# Residue replacements in a nanobody against a C40 family peptidase

The surface this nanobody covered combined one face of a helix near the target's N-terminus, neighbouring strands and the loops around them. It offered several hydrophobic side chains and a good deal of accessible backbone. The target was a C40 family peptidase from Micromonosporaceae, possibly a single domain of the full protein.

Target sequence: MVSFALAQVGKRYVYATSGPNTYDCSGLVAAAYAKVGIKLPHQSEQIAAKGRRVPSGQWMPGDVIHTSGHVAIYIGGGKMVEAANPSSGVRVAPVRGGTAYRFL

Starting nanobody: QVQLVESGGGSVQPGESLRLSCQASGRGLEDYGFAWYRQAPGKQRELVARIFLLNYTIYGDSAWGRFTISRDNTRNTVYLQMTSLNVEDTAVYYCNGRNLMPRTLGELKDYWGRGTQVTVSS

The two are predicted to dock like this:
């Protein structure tokens, strides 16, 4: 699932899309989890509401990092893969804070 | 600016193994993903394997189970270990590098090496 998300780096951000050519933040997360048979809603706050919160220090690759209006996939090493915004598209970035949720 | 130089190509017989190397030079290479592509005469360039940050990998259909991509970040070198080679593996093999952490899509660039020839014949 994480390797799938990483393979999307460089694709464009388009609101309300979930692949294969363009993504928004929750669309990327939903598409990645679909690869492992887990259906997530296409909305960042609804994804967070369905997940099991992971305490600080216990984050693992695949966890969903949520900030207000945004979700990303934690990849380890203090980094995440995200569909960030129209200017940046899909990229790897340092984690900027937030709360992690586990579905695996 | 990133430069990529492939090596390790050559002629081998079917069933033999070969290890390709890609020496990368430049700044910020720790943020890069790397890949091996190949192009046989008359065919389109195809993905062989890709390695991301933290050693996540993806393999193309033709390589799965026979080839292994790896990277040595202390030597800035990417490897392709090829085993059980057959005549269909004859191609020019190219190293690719891409920054996975650009601030904007405009900063996203693919860098390519010149390629190294692999020939499998009896």
């Amino acid at each position: 699932m994480v390797s799938f998300a990483l393979a999307q780096v460089g694709k464009r951000y388009v609101y309300a899309t979930s692949g294969p050519n363009t993504y928004d933040c929750s669309g990327l997360v939903a598409a990645a989890y679909a690869k492992v048979g887990i259906k997530l809603p296409h909305q960042s706050e609804q994804i967070a509401a369905k997940g099991r919160r992971v305490p600080s220090g216990q984050w693992m690759p695949g966890d969903v990092i949520h900030t207000s209006g945004h979700v990303a996939i934690y990849i380890g090493g203090g980094k995440m893969v995200e569909a960030a915004n129209p200017s940046s598209g899909v990229r790897v970035a340092p984690v900027r804070g937030g709360t992690a949720y586990r579905f695996l | 600016q990133v430069q990529l130089v492939e090596s390790g190509g050559g002629s081998v017989q079917p069933g033999e193994s070969l290890r390709l190397s890609c020496q990368a030079s430049g700044r910020g290479l720790e943020d890069y993903g790397f890949a091996w592509y190949r192009q046989a005469p008359g065919k389109q360039r195809e993905l062989v394997a890709r390695i991301f940050l933290l050693n996540y990998t993806i393999y193309g259909d033709s390589a799965w189970g026979r080839f292994t991509i790896s990277r040595d970040n202390t030597r800035n070198t990417v490897y392709l270990q090829m085993t059980s080679l057959n005549v269909e593996d004859t191609a020019v093999y190219y190293c690719n590098g891409r920054n996975l952490m650009p601030r904007t899509l405009g900063e996203l660039k693919d860098y390519w090496g010149r390629g190294t020839q692999v020939t499998v014949s009896s």

All structures and binding effects here were computed from modelled interfaces, and none was measured. Numbering runs sequentially along each chain and follows no antibody scheme. Residues belong to the nanobody unless marked as the target's. Each variant was built on the best design so far, called the baseline.

## F52->M + Y56->L

In CDR2, F52 rested on target L6 and A7, while Y56 touched target V2, L6 and I75 and hydrogen-bonded to the backbone of the last. In predicted binding, this pair stood far below the baseline. The variant could not be placed reliably on the target. Losing two aromatic rings was a plausible cause, though their shares could not be separated here.

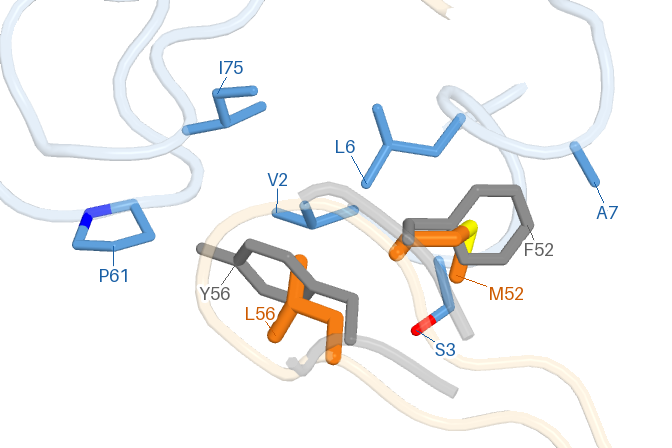
F52->M + Y56->L near target V2, L6, A7 and I75, with old side chains gray, new ones orange and target residues blue. In every panel, a dashed line is a polar contact in that particular model; the text follows the consensus of the predictions, so the two can differ.

## L100->R + M101->V

In CDR3, L100 lay against target V9 and V92, pairing with the latter through a backbone hydrogen bond, and M101 reached target K79, V92, A93 and P94. According to the structural model, these replacements sharply decreased binding. No dependable binding geometry emerged. Either a charge among valines or a shorter side chain at 101 could have been responsible.

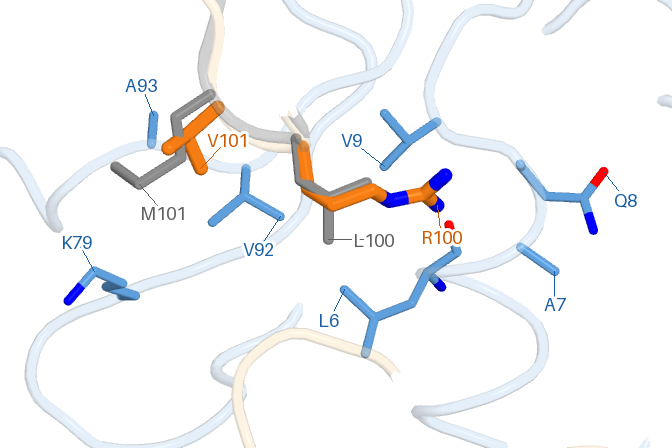
L100->R + M101->V, laid onto the earlier design's pose, near target V9, K79, V92 and A93.

## Y56->T

This variant changed only the tyrosine that linked target V2 and L6 to target I75. Checked in silico, it looked like a major downgrade, and the bound arrangement became uncertain. Threonine kept a hydroxyl but was probably too short to span helix and strand or reach the same backbone.

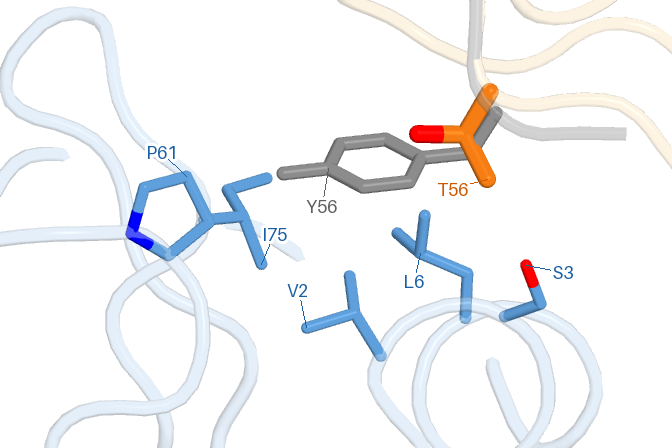
Y56->T beside target V2, L6 and I75.

## F52->I

Isoleucine alone replaced the ring covering target L6 and A7. As far as predicted binding went, this was highly detrimental. The model gave no trustworthy complex to inspect, but the result suggested that hydrophobicity was insufficient here and that shape mattered too.

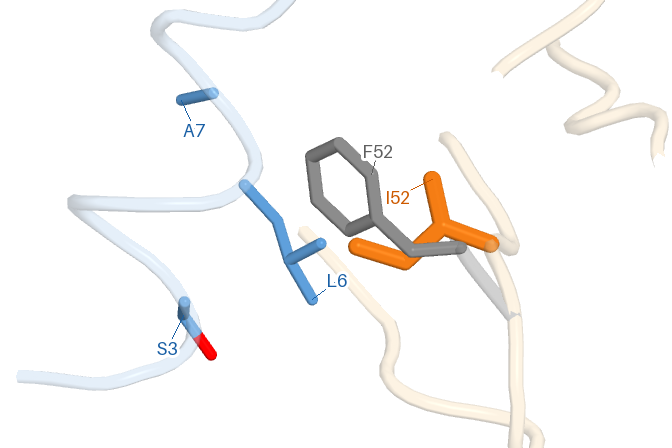
F52->I beside target S3, L6 and A7.

## L100->Y

Tyrosine took over from the leucine that touched target V9 and V92. The nanobody carrying it was predicted to outperform the baseline and became the new one.

Y100 kept the contact with target V9 and the backbone bond to target V92, though it no longer packed against that residue. I58 also lost its contact with target S3. A broad ring may have suited this hydrophobic patch, but the contacts did not explain the gain.

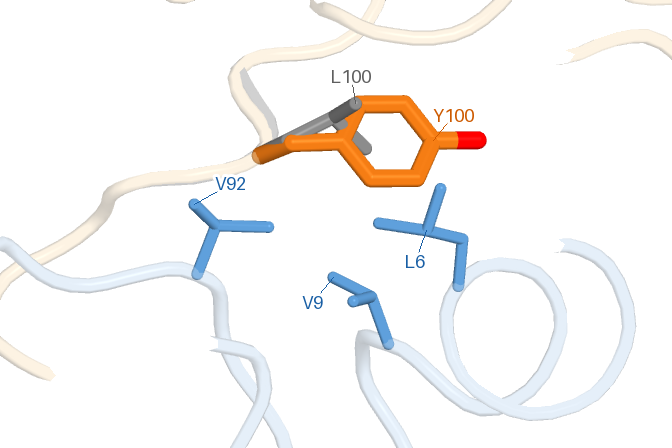
L100->Y beside target L6, V9 and V92.

## P102->L

P102 in CDR3 only grazed target R91. With leucine there, the variant stood above the baseline in computed binding, so the replacement was carried forward.

The backbone of L102 hydrogen-bonded to target R91, while R103 gave up its own backbone bond to that residue. Proline restricts the main chain and lacks an amide hydrogen, so removing it may have let the loop settle more comfortably along the strand.

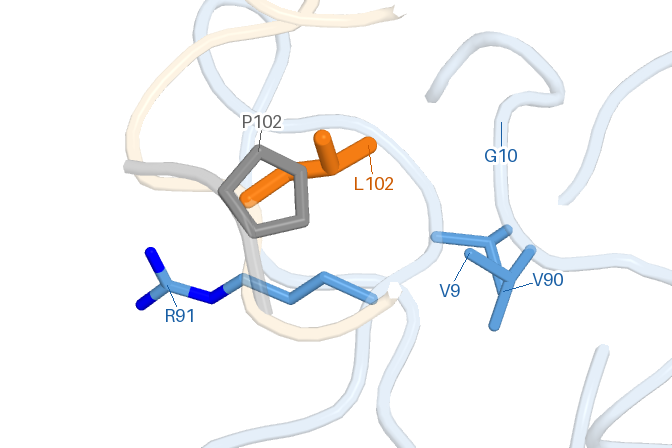
P102->L beside target V9, G10, V90 and R91.

## F52->W

A larger aromatic replaced the phenylalanine on target L6 and A7. According to the structural model, binding was essentially unaffected, and the baseline kept F52.

W52 held both contacts and added target S3. Elsewhere, L54 picked up target G77, and T57 lost its backbone hydrogen bond to target S3. The site apparently had room for a bigger ring, with gains and losses perhaps cancelling.

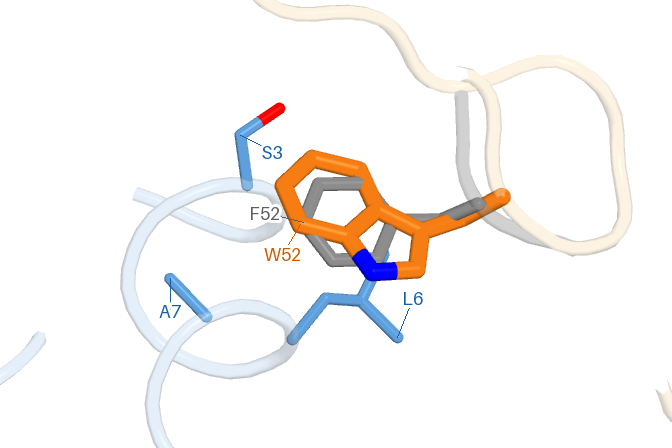
F52->W beside target S3, L6 and A7.

## M101->I

M101 stretched across target K79, V92, A93 and P94. Tested in silico, isoleucine looked like a downgrade. It retained target K79 and V92 but missed the other two, which suggested that methionine's long, unbranched chain supplied useful reach.

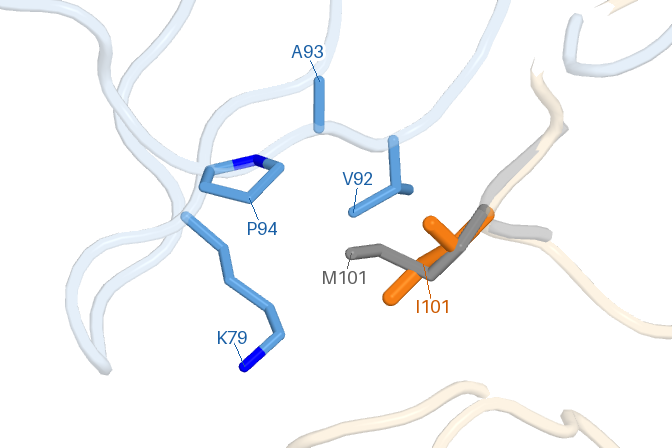
M101->I beside target K79, V92, A93 and P94.

## L53->Y + Y56->D

In this baseline, L53 of CDR2 touched target K79, and Y56 still bridged target V2, L6 and I75. For predicted binding, the pair was severely detrimental, leaving no reliable placement. A short, charged aspartate probably fitted the hydrophobic site poorly, in line with the threonine result. The effect of Y53 by itself remained unknown.

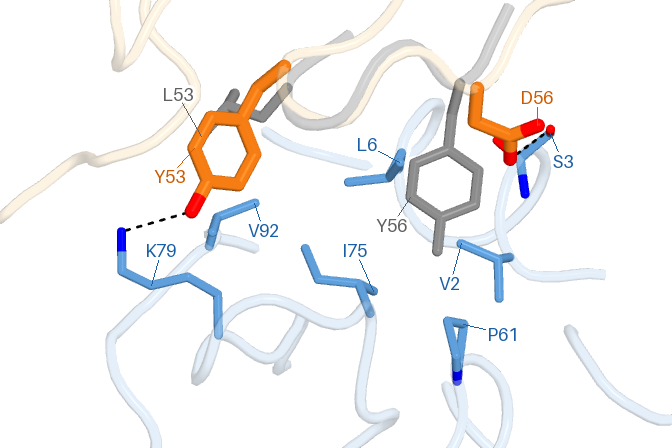
L53->Y + Y56->D near target V2, L6, I75, K79 and V92.

## F52->L

Leucine replaced the ring lying over target L6 and A7. The nanobody carrying it was predicted to fall far short of the baseline.

L52 reached only target L6, and T57 lost its backbone bond to target S3. R98 recovered a hydrogen bond to the backbone of target V9, also seen in the starting design, but this evidently did not compensate. Leucine probably covered too little of the helix.

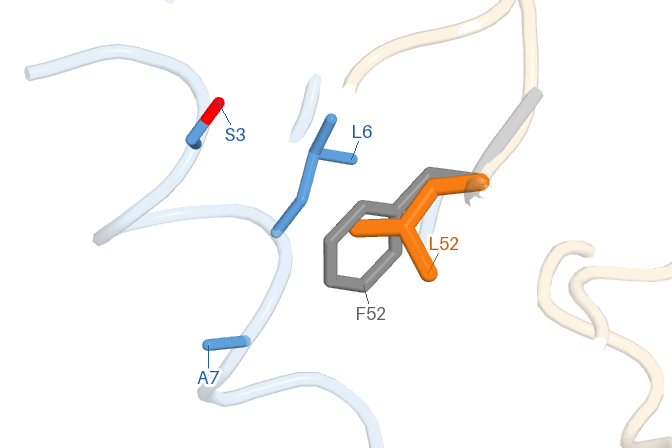
F52->L beside target S3, L6 and A7.

## I58->D + L108->N

I58 in CDR2 now merely brushed target S3 and A7, while L108 in CDR3 leaned on target G10. Together, the replacements placed the variant ahead of the baseline in predicted binding, and both were kept.

N108 hydrogen-bonded to the backbone of target G10, whereas D58 made no persistent target contact. F52 also gained target S3, and R98 bonded to the backbone of target V9. Glycine leaves its backbone accessible to a small amide, which made N108 an appealing explanation, but neither replacement was tried alone.

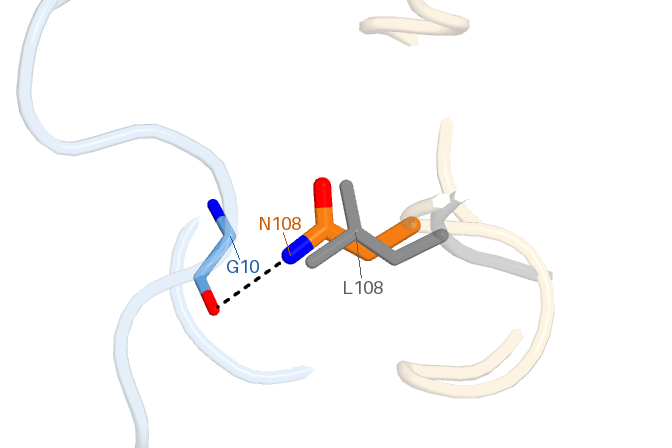
L108->N beside target G10.

## N108->H

Histidine replaced the asparagine bonded to the backbone of target G10. According to the structural model, this decreased binding. H108 had no lasting contact with the target, and R103 came close to target R91, another positive charge. The lost bond and that repulsion may both have contributed, supporting a role for asparagine here.

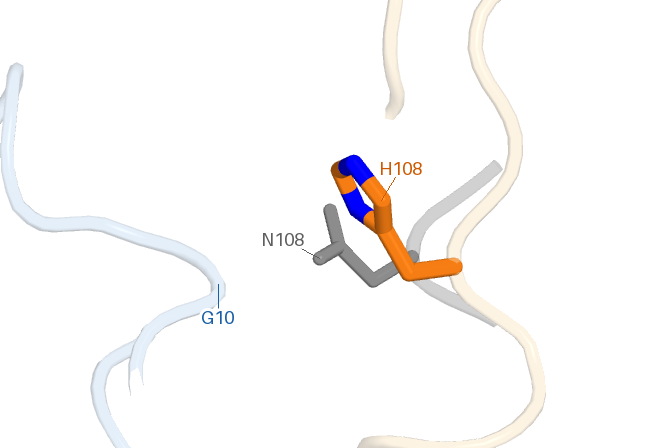
N108->H beside target G10.

## R50->Y

R50 in CDR2 sat just within reach of target A7. Checked in silico, tyrosine looked like a step down. Y50 made equally marginal contact, while N108 lost its bond to target G10 and R103 approached the like-charged target R91. The cost therefore seemed indirect, appearing in CDR3.

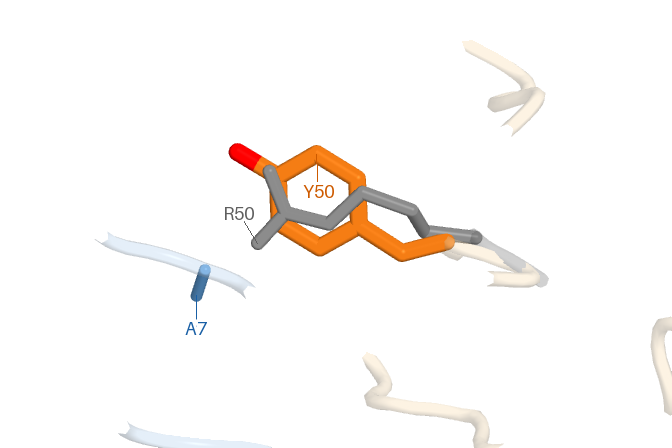
R50->Y beside target A7.

## D58->P + Y100->I

D58 had no stable partner on the target. Y100 by now touched both target V9 and V92 and kept its backbone bond to the latter. As far as modelled binding went, replacing the two was strongly detrimental, and the nanobody's position became uncertain. Proline may have strained CDR2, or isoleucine may have fitted the valine patch poorly.

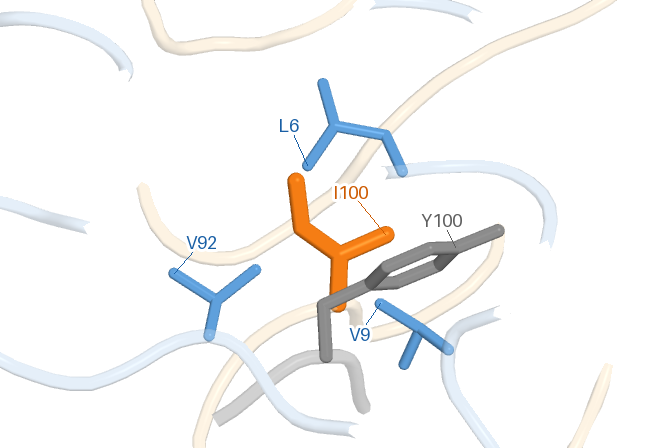
Y100->I beside target L6, V9 and V92.

## F52->P

At this point F52 covered target S3, L6 and A7. The nanobody carrying proline there was predicted to underperform the baseline by a wide margin. P52 touched only target L6. As with leucine, reduced helix coverage was the likely problem, possibly compounded by proline's backbone constraints.

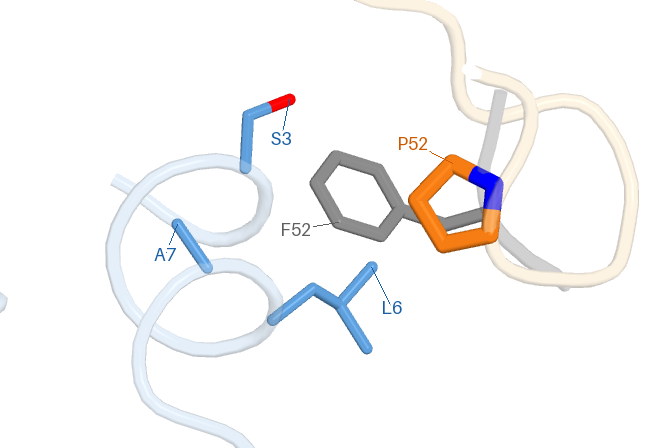
F52->P beside target S3, L6 and A7.

## L54->F + Y100->W

L54 in CDR2 lay against target I75 and G76, and Y100 against target V9 and V92. With both enlarged, the variant ranked far below the baseline in predicted binding. No convincing complex formed in the model. Crowding at either site was plausible, but the blame could not be assigned.

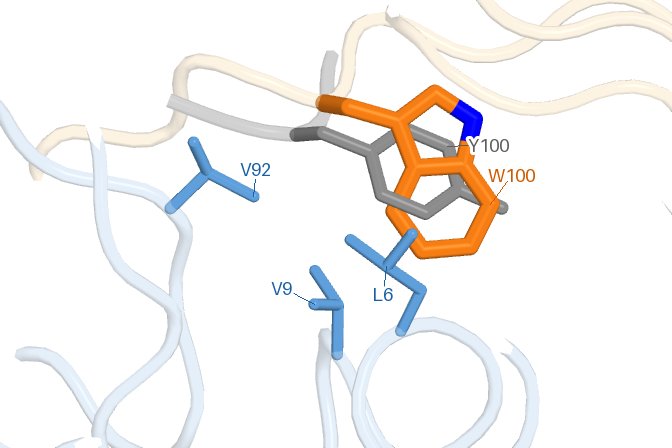
Y100->W beside target L6, V9 and V92.

## L100->Y + P102->L + I58->D + L108->N

The best design carried these four replacements. It was predicted to bind far better than the starting nanobody, and its interface was modelled with confidence.

Final nanobody: QVQLVESGGGSVQPGESLRLSCQASGRGLEDYGFAWYRQAPGKQRELVARIFLLNYTDYGDSAWGRFTISRDNTRNTVYLQMTSLNVEDTAVYYCNGRNYMLRTLGENKDYWGRGTQVTVSS

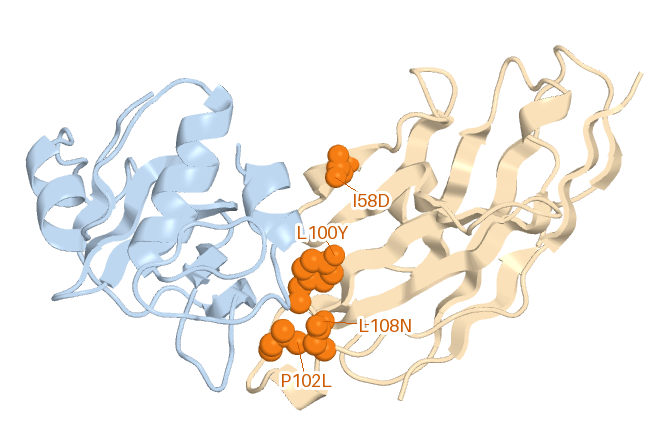
The whole final complex, with the target pale blue, the nanobody pale orange and side chains that differ from the start as orange spheres.

## What this target wanted from a binder

On the target helix, the predictions favored aromatic side chains from CDR2. Position 52 needed a ring such as phenylalanine or tryptophan over target L6 and A7. Tyrosine at 56 combined hydrophobic contact with a hydrogen bond to the backbone of target I75, and every variant lacking it fared far worse.

In CDR3, they favored tyrosine at 100 against target V9 and V92, methionine at 101 for its reach toward target P94, and leucine over proline at 102 beside target R91. Asparagine at 108, introduced together with D58, supplied a bond to the backbone of target G10. T57, R98, R103 and L105 also made hydrogen bonds across the interface, but their side-chain preferences went untested.

The predictions argued against non-aromatic residues at 52, short polar ones at 56, a shorter branched chain at 101, histidine at 108 and tyrosine at 50. Changes that brought R103 close to target R91 also coincided with weaker predicted binding.